The binder covered a helical surface of the target, an LRP2-binding protein from Schistosoma, where small and hydrophobic side chains lay among polar and charged ones. All structures and binding effects here were predictions from modelled interfaces, not measurements.

Target sequence: MYLYGIGVKENCDNALFCLSEASARGSLYAKANLIYFYYRRKMFTNVCYLASRMVTCDNFVTTSECIQTFQYRAMSMACFLYALCLKSGKGVQKNELLADQLFSKSVEWDPSLAARYVNLVIAGEL

Starting 64-residue minibinder: LAELAKSEIKEYAEEEGIEIESEEEIEEILERVMIYLRLASGSKSMSEERAKRIIRAFLRSYFQ

In the starting model, binder helix 2 made most of the contacts. Its Y36 lay against target V107, A114 and A115 and hydrogen-bonded to the P111 backbone, while its R32 reached target N119 and I122. From binder helix 3, F58 rested on target A115. Each step was compared with the best design so far, the reference, and all substitutions were in the binder.

## Step 1: positions 32, 57 and 62

Following R to Y at position 32, A to Y at 57 and Y to E at 62, the binder was predicted to bind more weakly. R32 had hydrogen-bonded to target N119 and leaned on I122, whereas A57 and Y62 had only grazed the target. The variant had no reliable pose, leaving the cause open.

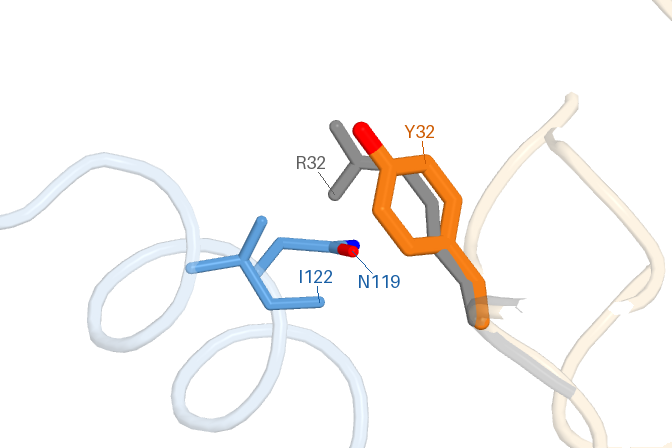
R to Y at 32, overlaid on the earlier pose near target N119 and I122, with the old side chain gray, the new one orange and target residues blue. The close-ups each come from a single predicted structure, whose polar contacts are dashed; the text counts only contacts that most of the models share.

## Step 2: position 36

With Y to Q at position 36, the modelled interface was likely worse than the reference's, and its geometry was uncertain. Glutamine can hydrogen-bond, but probably could not replace the ring's broad contact with target V107, A114 and A115.

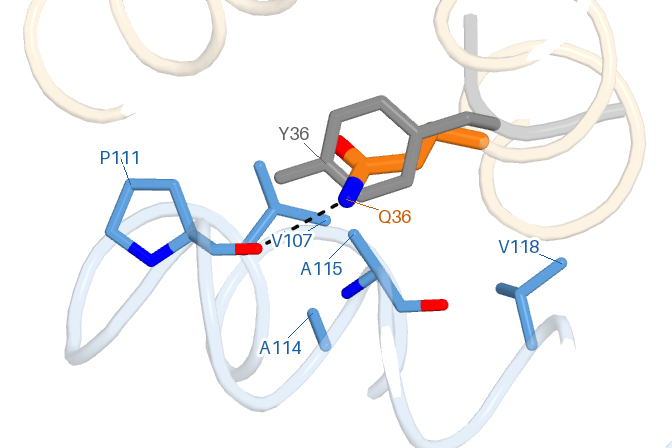
Y to Q at 36, with target V107, P111, A114 and A115.

## Step 3: positions 23 and 42

The variant with E to D at position 23 and G to N at 42 showed better predicted binding and became the reference. Position 23 made no lasting contact either way. In the loop, G42 had brushed target D100 and S104, and N42 now sat against D100. Binder S61 also gained a hydrogen bond to the target's R116 backbone. The added loop side chain plausibly helped, though it was not tested alone.

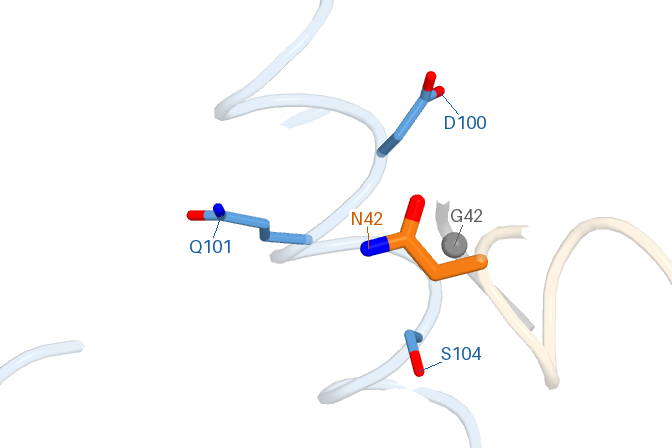
G to N at 42, with target D100, Q101 and S104.

## Step 4: positions 40 and 58

The variant with A to Y at position 40 and F to N at 58 looked like a far worse binder in the prediction, with no dependable pose. A40 had sat against target V107, its backbone hydrogen-bonded to S104, so a ring may not have fitted there. The loss of F58's contacts with target A115 and N119 could also have mattered.

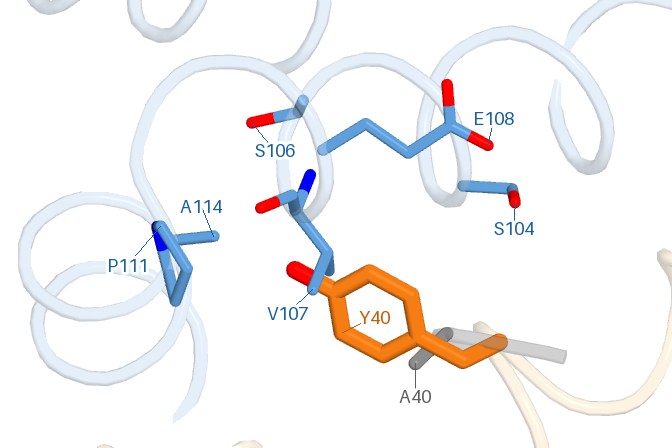
A to Y at 40, overlaid on the earlier pose near target S104, V107 and E108.

## Step 5: position 58

F to V at position 58 greatly hindered predicted binding, and the model could not place the binder with confidence. Valine may have fitted poorly where the ring had met target A115 and N119, and its branching near the backbone is also unfavorable in helices.

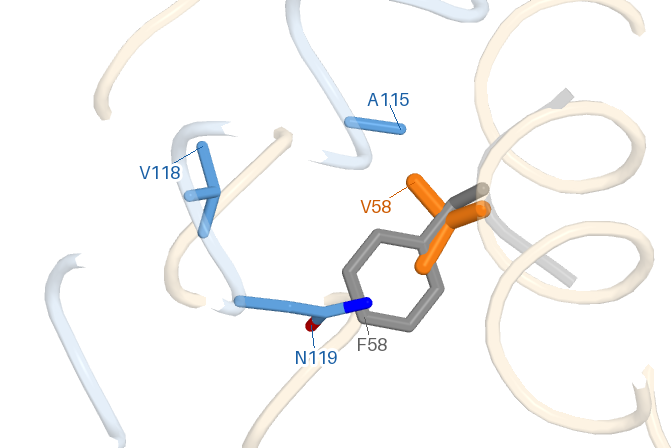
F to V at 58, with target A115, V118 and N119.

## Step 6: positions 19, 36 and 57

After E to Q at position 19, Y to L at 36 and A to T at 57, binding was expected to be weaker. No clear pose emerged. E19 had made no stable contact, and A57 had rested on target P111. Position 36 was a natural suspect, since leucine could not supply tyrosine's hydrogen bond to the target backbone.

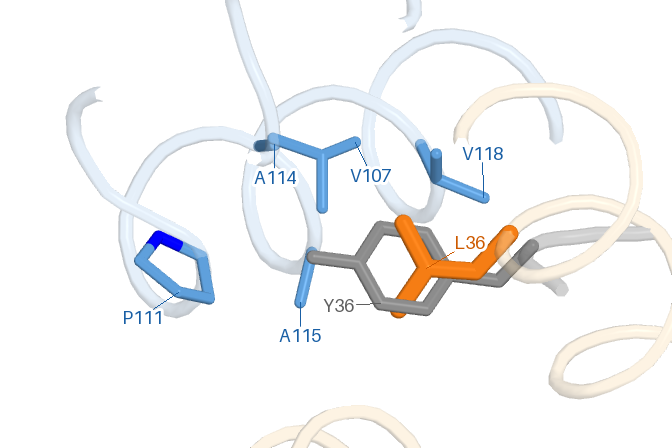
Y to L at 36, with target V107, P111, A114 and A115.

## Step 7: position 62

For Y to W at position 62, the computed interface was likely worse than the reference's, and the pose was unresolved. Y62 had only skimmed target N119, so its contacts did not explain the loss.

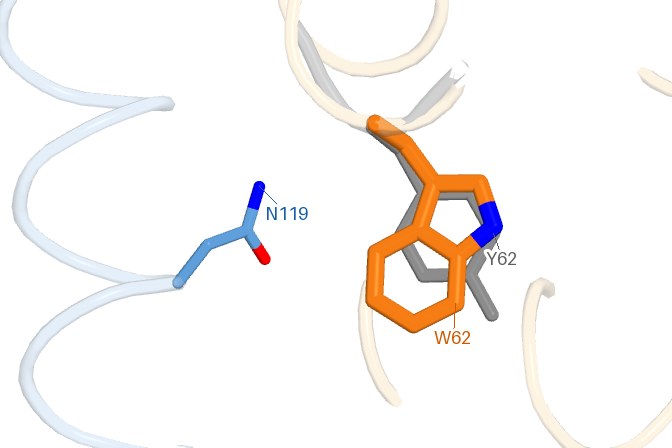
Y to W at 62, with target N119.

## Step 8: positions 6, 60 and 61

The variant with K to R at position 6, R to E at 60 and S to V at 61 showed better modelled binding, and all three were carried forward. Positions 6 and 60 had no persistent target contact before or after. S61 had touched target A115 and hydrogen-bonded to the R116 backbone. V61 gave up that bond but packed against S112, A115 and R116. Wider nonpolar contact may have outweighed the lost bond, though the other substitutions could have contributed.

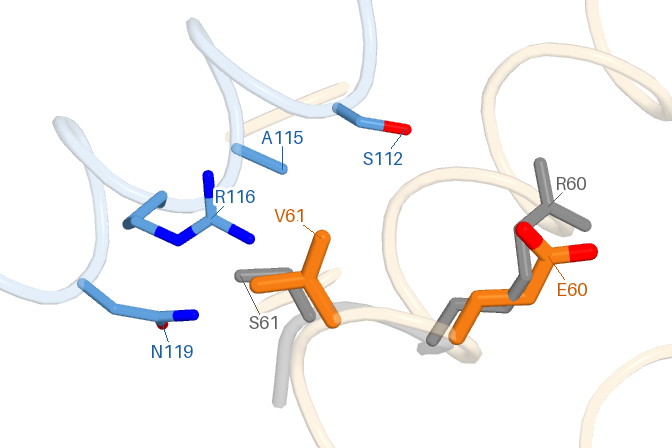
S to V at 61 and R to E at 60, with target S112, A115, R116 and N119.

## Step 9: positions 39 and 40

With L to M at position 39 and A to F at 40, the design looked like a much poorer binder in the model and had no trustworthy pose. L39 had contacted target F103, and A40 had lain close to S104 and V107. As in step 4, a ring at 40 suggested crowding, but it again came with another substitution.

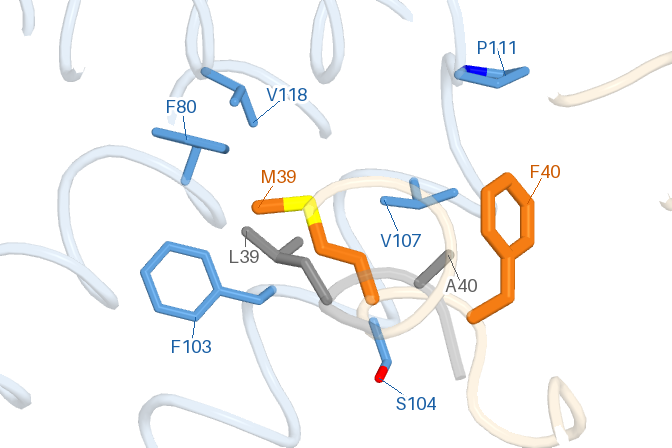
L to M at 39 and A to F at 40, with target F103, S104 and V107.

## Step 10: position 57

A to T at position 57 helped predicted binding and was kept. Threonine stayed on target P111, and binder L39 gained contact with target F80, perhaps because the slightly larger side chain adjusted how the binder sat. This made T57 an unlikely culprit in step 6.

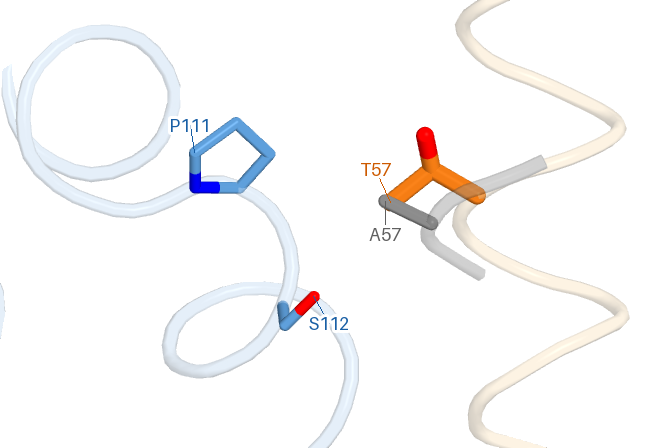
A to T at 57, with target P111 and S112.

## Step 11: positions 32, 42 and 58

Following R to D at position 32, N to K at 42 and F to Y at 58, the binder was predicted to bind far more weakly. Its placement was uncertain. Aspartate was probably too short to reproduce R32's contacts with target N119 and I122. Tyrosine also added a hydroxyl where F58 had met target A115, V118 and N119, while N42 had been only lightly engaged. These effects could not be separated.

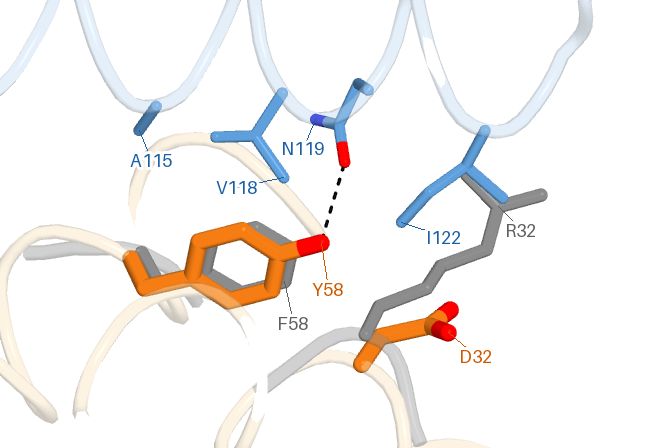
F to Y at 58 and R to D at 32, with target A115, V118, N119 and I122.

## Step 12: positions 32, 36 and 61

With R to N at position 32, Y to M at 36 and V to T at 61, the modelled interface was likely worse than the reference's. N32 still touched target I122, and M36 still covered V107, A114 and A115, but the hydrogen bonds to N119 and the P111 backbone were gone. T61 lost target S112, which binder T57 picked up, and binder L39 left target F80. Nonpolar contact alone seemed insufficient at 32 and 36, although neither change was isolated.

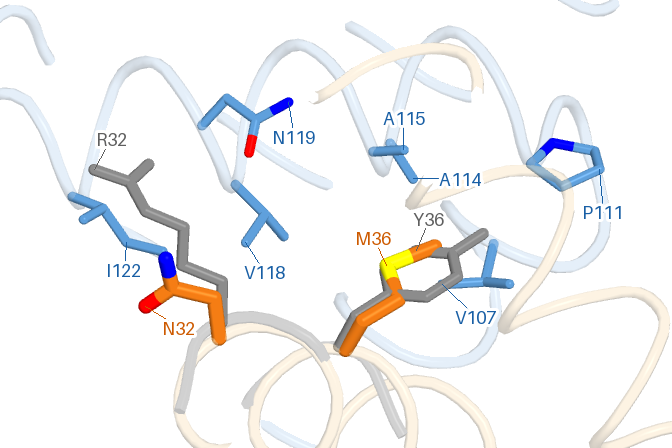
Y to M at 36 and R to N at 32, with target V107, P111, A114, A115, N119 and I122.

## Step 13: position 54

The variant with I to L at position 54 showed better predicted binding and became the reference. I54 had made no consistent target contact, whereas L54 packed against V107 and P111, and binder T57 gained target S112. The two side chains are the same size, so leucine's branching farther from the backbone probably let it reach this hydrophobic patch.

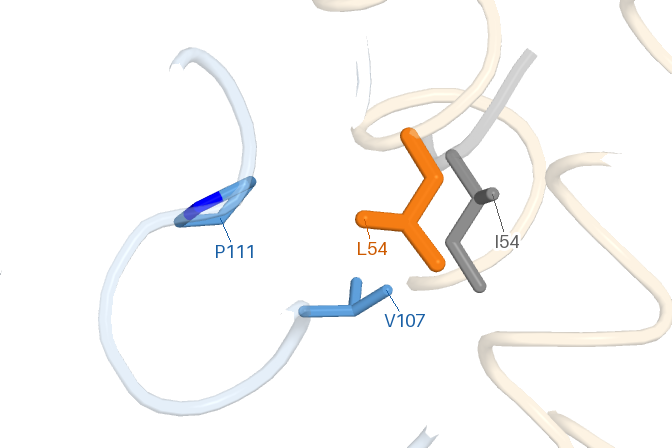
I to L at 54, with target V107 and P111.

## Step 14: positions 32 and 36

The variant with R to L at position 32 and Y to I at 36 looked like a far worse binder computationally, and no convincing pose was found. Neither new side chain could hydrogen-bond to target N119 or the P111 backbone, which fitted the reading of step 12.

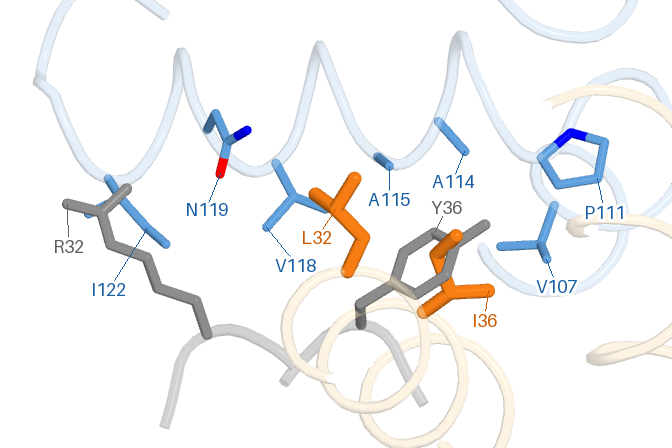
Y to I at 36 and R to L at 32, with target V107, P111, A115, N119 and I122.

## Step 15: position 58

F to N at position 58 was roughly neutral for predicted binding and was not adopted. F58 had covered target A115, V118 and N119. N58 only grazed A115, while binder I35 gained contact with target I122. The ring was thus dispensable here, which pointed toward Y40 in step 4 and toward valine's shape in step 5, though both used an earlier reference.

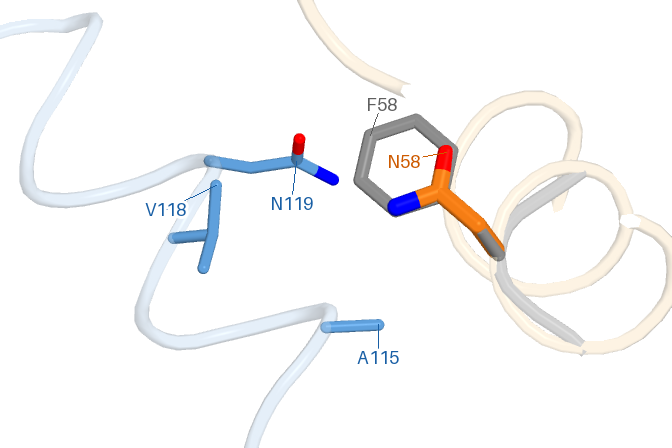
F to N at 58, with target A115, V118 and N119.

## Step 16: position 36

After Y to R at position 36, binding was predicted to be far weaker, with no well-defined pose. Arginine would have put a flexible, charged group on the nonpolar patch of target V107, A114 and A115, probably a poor substitute for the ring and its hydroxyl.

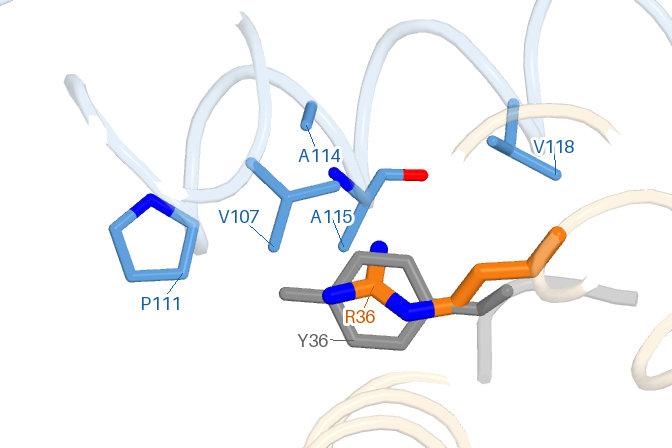
Y to R at 36, with target V107, P111, A114 and A115.

## What the target wanted

The best design came from step 13 and carried R6, D23, N42, L54, T57, E60 and V61. Its predicted binding was far better than the starting design's, and its interface was modelled with confidence.

Final sequence: LAELARSEIKEYAEEEGIEIESDEEIEEILERVMIYLRLASNSKSMSEERAKRLIRTFLEVYFQ

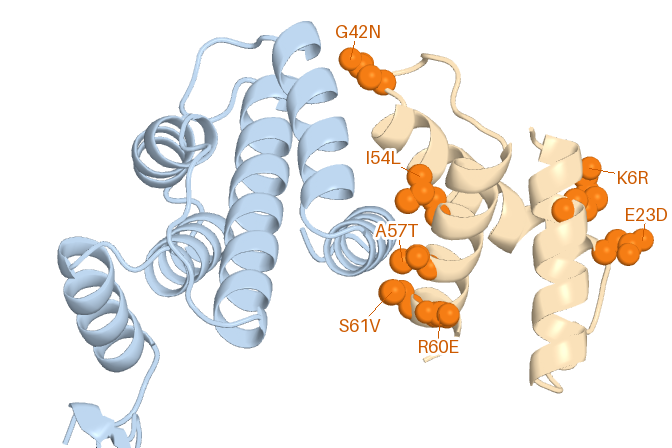
The final complex, with the target pale blue, the binder pale orange and side chains that differ from the start as orange spheres.

On binder helix 2, the predictions favored Y36, combining a ring on target V107, A114 and A115 with a hydrogen bond to the P111 backbone. Every variant replacing it fared worse. They also favored the long, hydrogen-bonding R32 at target N119 and I122, the hydrophobic L39 on F103 and the small A40 beside S104 and V107, although these were only changed in combinations.

On helix 3, they favored modest side chains that packed closely: L54 on target V107 and P111, T57 on P111 and S112, and V61 on S112, A115 and R116. The evidence for V61, as for the loop's polar N42 at target D100, came from grouped substitutions. Position 58 accepted F or, in the final background, N. The predictions argued against replacing Y36, against V at 58 and W at 62, and more tentatively against losing R32 or putting a ring at 40.